Substitutions in an antibody Fv directed at CyaY

The target was the bacterial iron donor protein CyaY: MMDEARYNQLVAAVFKRMLAAADAIDPDVLEAESTGDMLTLTARSREKCIVNTQRAVKQIWVAGQGQGIHFGYDEATGTWLDDKGRGLELFRFVAEVVHHISDVDFVYPS

The starting antibody Fv was: VH: QVQLVQSGAEVKKPGASVKVSCKAFGYSFTGRFIHWVRQAPGQGLEWVGWIDPATGITNYAQKFQGRVTMTRDTSISTAYMELSRLRSDDTAVYYCARLVINFTEFGIWGQGTMVTVSS VL: DIQMTQSPSSVSASVGDRVTIACRASESIDNYLNWYQQRPGKAPQLLIYAASSLHSGVPSRFSGSGSGTDFTLTINSLQPEDFATYYCQQLDRAPFTFGGGTKLEIK

Predicted starting complex, target first:
């Protein structure tokens, strides 16, 4: 089990990267709100993509479009994959939800 | 425009290996996972596993663990599935596919590759 | 592994008929269920994803329903091109198992 300090570091990096992508988008089209444990991306339609910490299990939970997907971190590859083997990657999944609800590309800065 | 194009039919003896290729056209190859599914003659469909072309991470059905290897070459937008220690009940059409799990993906299957294992 | 039980295994019907095909999962899969059509010698083609969502280009005479463990594919007013084999697949968790198939034949 990953320790709390490592988890906090990884979550902070996730939120920072997603907030940077959201910052490039007109807030009238997509608005981002963040706490230390939750990032909410809200489209003009009021549809949401919610990114939330799951500290007890060291996962990230994403809710959107009637789905809730849990992502675990793989240290060997540096990726967040869904916990049911569906072949969903965290950043690509969030970008797809945002595109669906707001019709804009959610582009992560390099 | 979006296509998955697979390599041609293969005939193998028991104990050999086969490597099937799947070339992607019309979309960003590294953006979507590639699944492999097989179908024995006259039978139903069986999921073999997936590969993430971006990272090379794989997930195999337990039945194939230890005999299947999935790889990719991103420079030519091509995924591969290799099955070793072949036996007669591995005779099947092998498909690569982009499966739809949720709302945003366009599902597409390759045309299939017949692999025949006989002595 | 989640077992998918599909029924009937075959059905004979006439053009214009309404046909219903059932798929039952051994555990809840919420709505993570796809339906496919496969014509002889061809790859499967997606009809329905997420139990009830029609894939792009699929005629509206196809519909899907259900959640949890019990799912149904309905074809209203059969056309000649609908005579094929139909499969369900769960996508809730790996391995992504398929039903045994339903062959739809012309009467």
């Amino acid at each position: 089990m990953m320790d709390e300090a490592r988890y906090n570091q990884l979550v902070a990096a996730v939120f920072k990267r997603m907030l940077a992508a959201a910052d490039a988008i007109d807030p009238d089209v997509l608005e981002a709100e963040s706490t230390g444990d939750m990032l909410t991306l809200t489209a003009r339609s009021r549809e949401k993509c919610i990114v939330n910490t799951q500290r007890a299990v060291k996962q990230i939970w994403v809710a959107g479009q009637g789905q809730g997907i849990h992502f675990g971190y793989d240290e060997a590859t540096g990726t967040w994959l869904d916990d049911k083997g569906r072949g969903l990657e965290l950043f690509r999944f969030v970008a797809e939800v945002v595109h669906h609800i707001s019709d804009v590309d959610f582009v992560y800065p390099s | 425009q979006v296509q998955l194009v697979q390599s041609g039919a293969e005939v193998k003896k028991p104990g050999a290996s086969v490597k099937v290729s799947c070339k992607a056209f019309g979309y960003s190859f590294t953006g979507r996972f590639i699944h492999w599914v097989r179908q024995a003659p006259g039978q139903g469909l069986e999921w073999v596993g997936w590969i993430d072309p971006a990272t090379g991470i794989t997930n195999y059905a337990q039945k194939f663990q230890g005999r299947v290897t999935m790889t990719r070459d991103t420079s030519i937008s091509t995924a591969y599935m290799e099955l070793s220690r072949l036996r007669s009940d591995d005779t099947a059409v092998y498909y690569c596919a982009r499966l739809v799990i949720n709302f945003t993906e366009f599902g597409i299957w390759g045309q299939g590759t017949m692999v025949t294992v006989s002595s | 592994d989640i077992q998918m039980t599909q029924s009937p295994s075959s059905v004979s019907a006439s053009v214009g008929d309404r046909v219903t095909i059932a798929c039952r999962a051994s555990e809840s899969i919420d709505n993570y269920l796809n339906w496919y059509q496969q014509r002889p010698g061809k790859a499967p083609q997606l009809l329905i994803y997420a139990a009830s969502s029609l894939h792009s280009g699929v005629p509206s005479r196809f519909s899907g329903s259900g959640s949890g463990t019990d799912f149904t594919l309905t074809i209203n007013s059969l056309q000649p091109e609908d005579f094929a084999t139909y499969y369900c697949q769960q996508l809730d968790r790996a391995p992504f198992t398929f039903g045994g198939g339903t062959k739809l034949e012309i009467k």

The site on CyaY centred on a loop running from Lys84 to Glu89. It extended to a helix bearing Arg92, Phe93 and Glu96, and to strands bearing Gln67, Ile69, Asp74 and Leu81.

All structures and binding effects described here were computed, and none was measured. Antibody residues are labelled heavy or light and numbered sequentially along each chain, while unlabelled residues belong to CyaY. Each mutant was built on and compared with the template, the best design up to that point.

The first mutant carried light R93Y, replacing a CDR-L3 arginine that lay against the similarly charged Lys84. The predicted verdict was a loss. Tyrosine still touched Lys84 and removed the apparent repulsion, so the contacts did not explain the result.

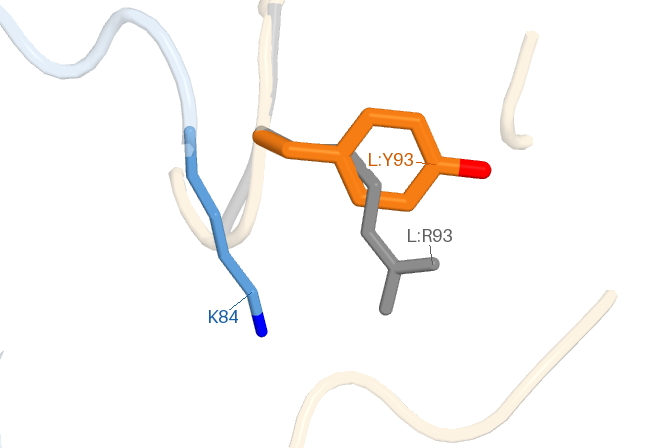
Light R93Y beside target Lys84, with the old side chain gray, the new one orange and the target blue. Here and below, any dashes link polar atoms that lie close in one sampled model; the text goes by what most predictions agree on, which may be fewer bonds.

Heavy D52Y + I57L altered CDR-H2, where the aspartate formed a salt bridge with Arg92 and the isoleucine rested on Thr77, Thr79 and Leu81. This mutant was predicted to bind less strongly than the template. Tyrosine met Glu89 instead of Arg92, leucine missed Thr79, and heavy Thr30 lost its backbone hydrogen bond to Arg92. Releasing Arg92 was a plausible cost, though neither substitution was tested alone.

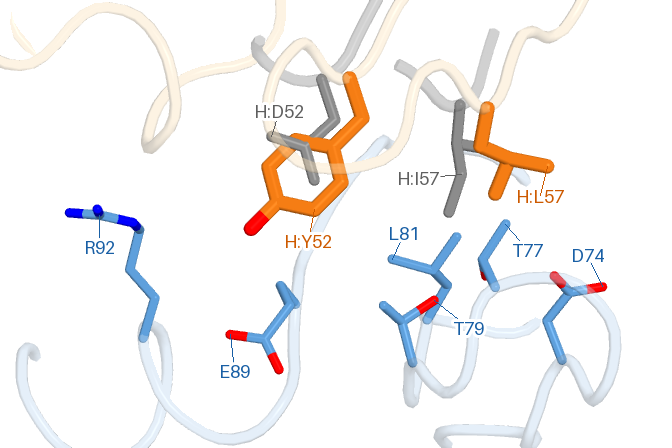
Heavy D52Y + I57L with target Asp74, Thr77, Thr79, Leu81, Glu89 and Arg92.

Heavy I101Y + N102R changed CDR-H3, where the isoleucine leaned on Arg86 and the asparagine grazed Gln67, Leu88 and Phe93. In silico, affinity declined sharply. Tyrosine added a hydrogen bond to the Arg86 backbone, and arginine lay against Gln67. The extra bulk or charge may have suited this partly nonpolar surface poorly.

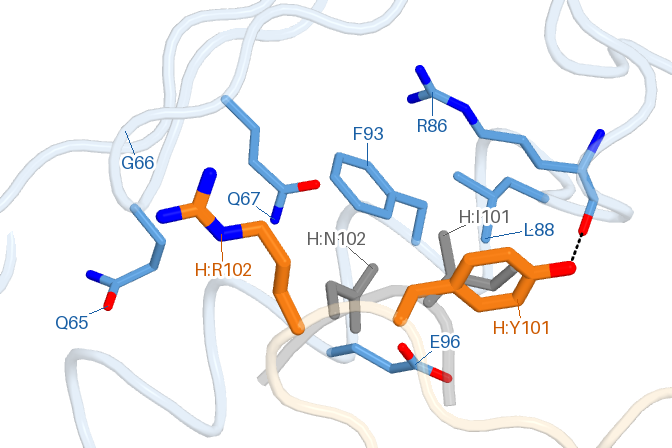
Heavy I101Y + N102R with target residues including Gln67, Arg86, Leu88 and Phe93.

Heavy W50N replaced a CDR-H2 tryptophan that covered Gly85 and Gly87 and hydrogen-bonded to the Gly85 backbone. Computed affinity turned out far lower. Asparagine kept the hydrogen bond but lost the packing, and the salt bridge from heavy Asp52 to Arg92 also disappeared. Glycines leave the backbone exposed, and a broad ring probably covered it much better than a small amide could.

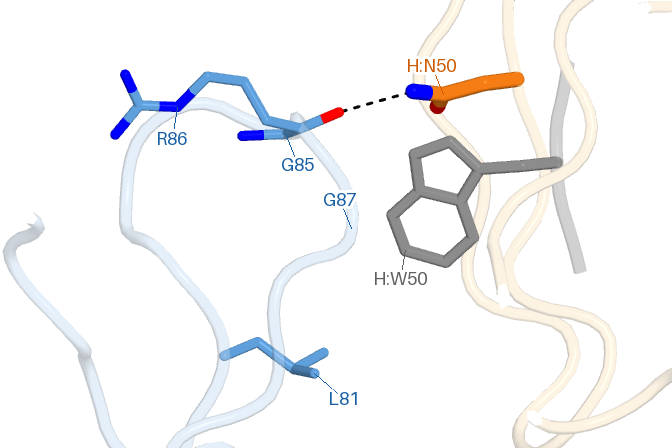
Heavy W50N with target Leu81, Gly85, Arg86 and Gly87.

Next, heavy N102L was examined, changing only the asparagine that skimmed Gln67, Leu88 and Phe93. Predicted binding was enhanced, and this mutant became the template. Leucine settled against Gln67, Ile69 and Phe93, while light Asn31 gained a hydrogen bond to Gln67 and light Tyr32 lost one to Arg86. A medium-sized nonpolar side chain likely matched this hydrophobic patch better than a polar one.

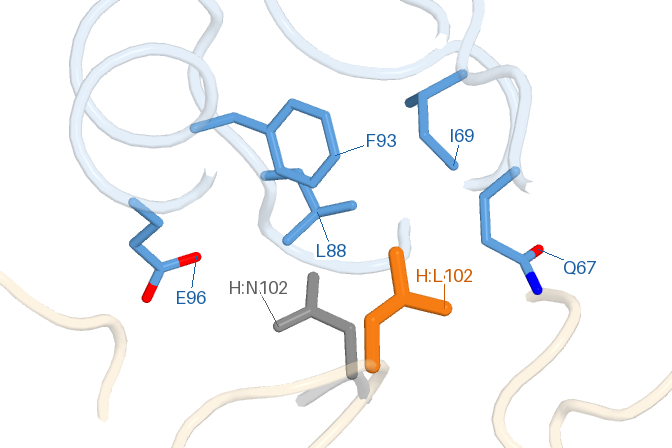
Heavy N102L with target Gln67, Ile69, Leu88, Phe93 and Glu96.

Heavy D52Q + light F96Y changed the aspartate paired with Arg92 and a CDR-L3 phenylalanine lying on Gly85 and Arg86. With both in place, the antibody was predicted to underperform the template by a wide margin. No reliable bound arrangement emerged, so new contacts could not be read. The lost charge, the added hydroxyl or both could have been responsible.

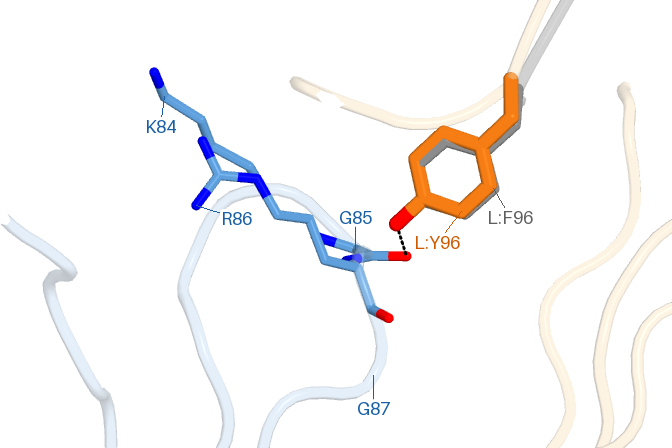
Light F96Y with target Lys84, Gly85, Arg86 and Gly87.

Light L91V shortened a CDR-L3 side chain that only brushed Arg86. The computed verdict was a gain, and the substitution was carried forward. Valine remained just as peripheral, but light Tyr32 now pressed against Gln67 and light Phe96 left Gly85. The benefit may have been indirect, arising from how neighbouring residues settled.

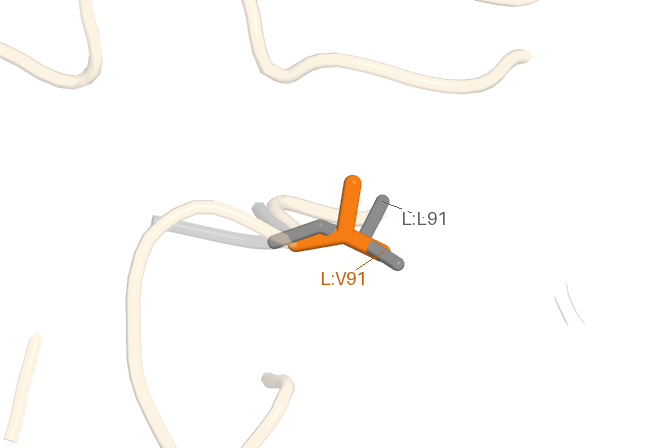
Light L91V, with no target residue near enough to be drawn.

Heavy A54D placed an acid in CDR-H2, where alanine scarcely reached Arg92. The mutant was predicted to bind about as strongly as the template, which was retained. Aspartate did form a salt bridge with Arg92. That arginine already had heavy Asp52 as a partner, however, and a second bridge may only have repaid the cost of stripping water from the new charge.

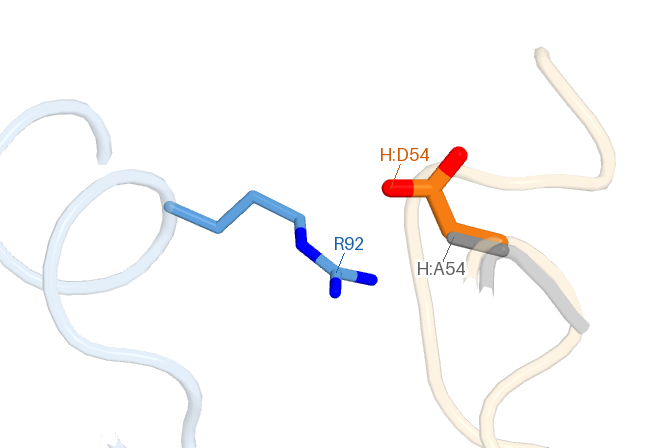
Heavy A54D with target Arg92.

Heavy R32Y replaced a CDR-H1 arginine that formed a salt bridge with Glu96. In silico, affinity was on par with the template, and the mutant was set aside. Tyrosine made only glancing contact with Arg92 and Glu96, suggesting that the bridge had contributed little overall.

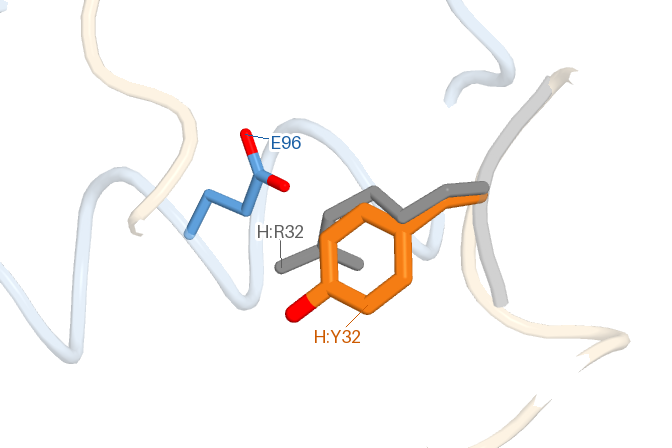
Heavy R32Y with target Glu96.

Heavy I57K changed the isoleucine that, in this template, touched Thr77 and Leu81. Predicted affinity turned out higher, making this the new template. Lysine preserved both contacts and added a salt bridge with Asp74, while heavy Thr55 met Thr77. Its hydrocarbon stem probably stood in for isoleucine as its charged tip reached a new partner.

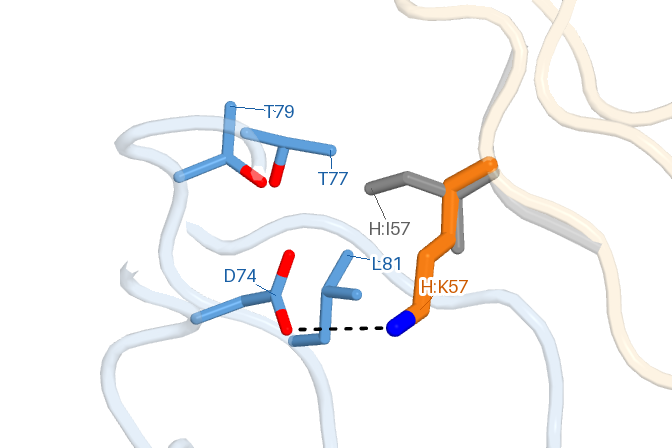
Heavy I57K with target Asp74, Thr77, Thr79 and Leu81.

Light Y32Q was then examined, replacing a CDR-L1 tyrosine that lay against Gln67 and Arg86 and hydrogen-bonded to the former. Modelled binding was essentially unaffected, and the template stayed. Glutamine hardly reached Arg86, but heavy Ile101 shifted onto Phe93 and Glu96, and heavy Leu102 traded Gln67 and Ile69 for Gln65. This rearrangement may have offset the missing ring.

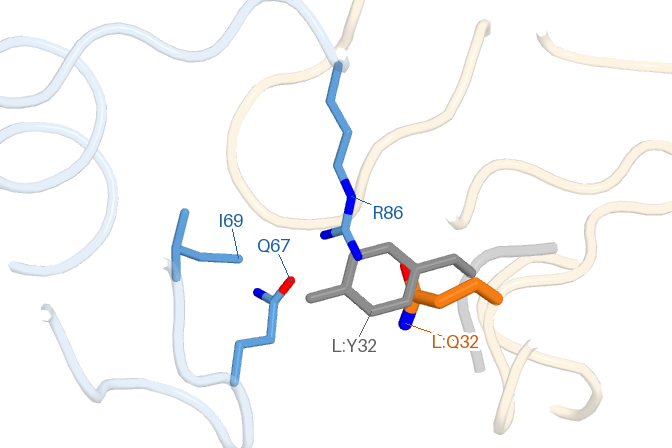
Light Y32Q with target Gln67, Ile69 and Arg86.

Heavy S28T altered a CDR-H1 serine with no persistent target contact. With it in place, the antibody appeared to match the template in predicted binding, and the substitution was not kept. Threonine also made no lasting contact, so its extra methyl group presumably had nothing to engage.

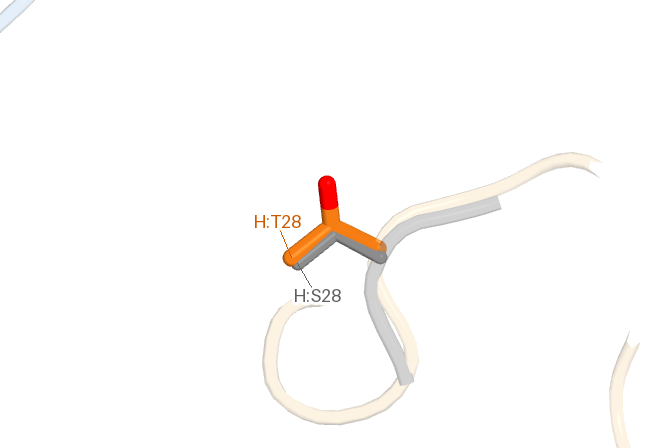
Heavy S28T, with no target residue near enough to be drawn.

Heavy R32D reversed the charge of the arginine paired with Glu96. The predicted verdict was a loss. Aspartate put a negative charge close to that glutamate. Since uncharged tyrosine had been tolerated here, repulsion was a likelier cause than the missing salt bridge.

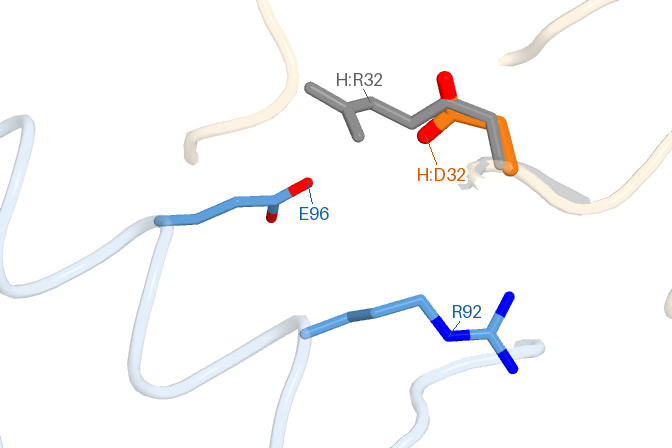
Heavy R32D with target Arg92 and Glu96.

Heavy K57R exchanged the lysine that bridged to Asp74 and touched Thr77 and Leu81. The mutant was expected to bind about as strongly as the template, so lysine stayed. Arginine reproduced those contacts, suggesting that either long, positive side chain could serve.

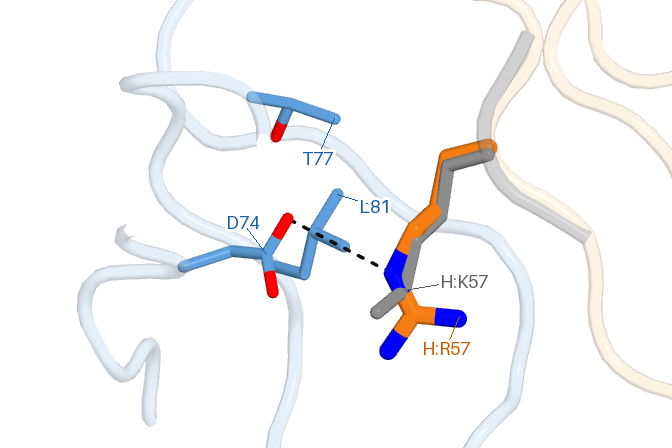
Heavy K57R with target Asp74, Thr77 and Leu81.

Light R93K replaced the arginine lying against Lys84 with another basic residue. In silico, affinity was level with the template, which again stayed. Lysine kept the packing without bringing the charges as close. Taken with the tyrosine result, this hinted that a flexible or basic side chain mattered more here than relieving repulsion.

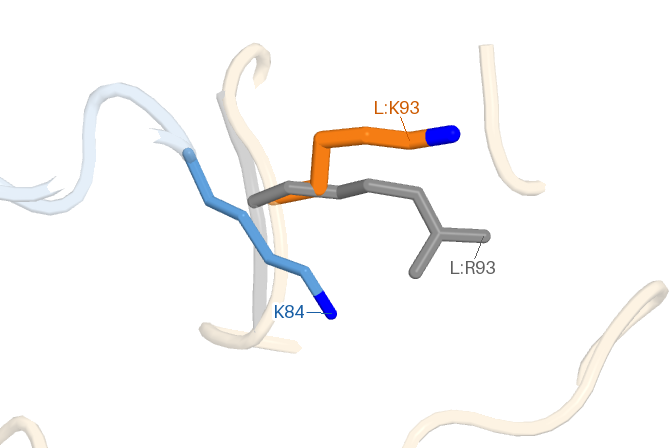
Light R93K with target Lys84.

Heavy R32Y + V100N changed the arginine paired with Glu96 and a CDR-H3 valine with no lasting target contact. Computed affinity turned out higher, and both substitutions were kept. Neither new residue engaged the target firmly. However, heavy Trp50 gained contact with Arg86, heavy Leu99 with Gly87 and heavy Ile101 with Arg92, while some other CDR-H3 contacts lapsed. Heavy R32Y alone had been neutral on an earlier template, so loop reshaping by heavy V100N, or by the pair, was a plausible explanation.

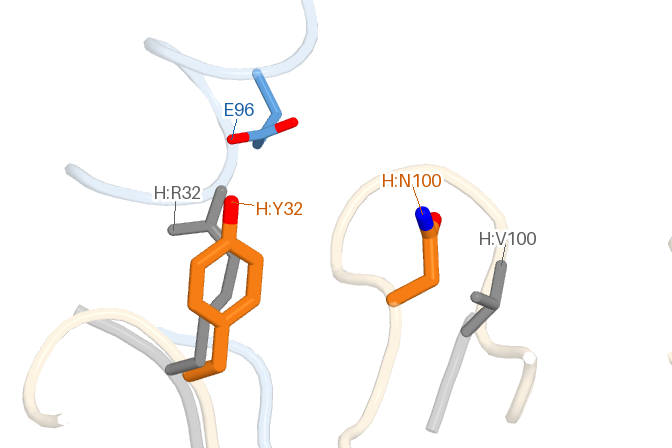
Heavy R32Y + V100N with target Glu96.

The best design overall combined heavy R32Y + I57K + V100N + N102L with light L91V. It was predicted to bind far better than the start, and its interface was modelled with confidence.

Its sequence was: VH: QVQLVQSGAEVKKPGASVKVSCKAFGYSFTGYFIHWVRQAPGQGLEWVGWIDPATGKTNYAQKFQGRVTMTRDTSISTAYMELSRLRSDDTAVYYCARLNILFTEFGIWGQGTMVTVSS VL: DIQMTQSPSSVSASVGDRVTIACRASESIDNYLNWYQQRPGKAPQLLIYAASSLHSGVPSRFSGSGSGTDFTLTINSLQPEDFATYYCQQVDRAPFTFGGGTKLEIK

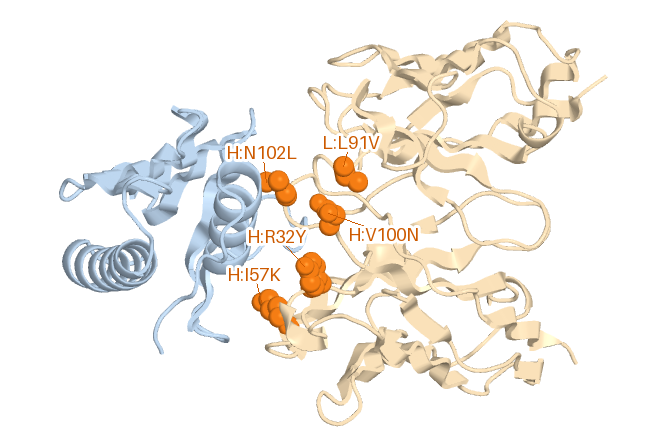
The whole final complex, with CyaY pale blue, the antibody pale orange and side chains that differ from the start as orange spheres.

Taken together, the predictions favored a binder that covered the Gly85 to Gly87 stretch with a broad aromatic residue at heavy 50 and offered a nonpolar side chain at heavy 102 to the patch around Phe93. They favored a long, positive residue at heavy 57 for Asp74 and, on the evidence of paired substitutions only, an acid at heavy 52 for Arg92. Light Asp92 bridged to Lys84 and Arg86, and heavy Phe103 lay against Gln65 and His100, although neither was varied. At the margins, valine was preferred at light 91, as was tyrosine at heavy 32 together with asparagine at heavy 100.

The choices to avoid, by the same predictions, were a small amide at heavy 50, an acid at heavy 32 near Glu96 and tyrosine at light 93. Also disfavored were the bulky heavy I101Y + N102R pair and both combinations that removed heavy Asp52.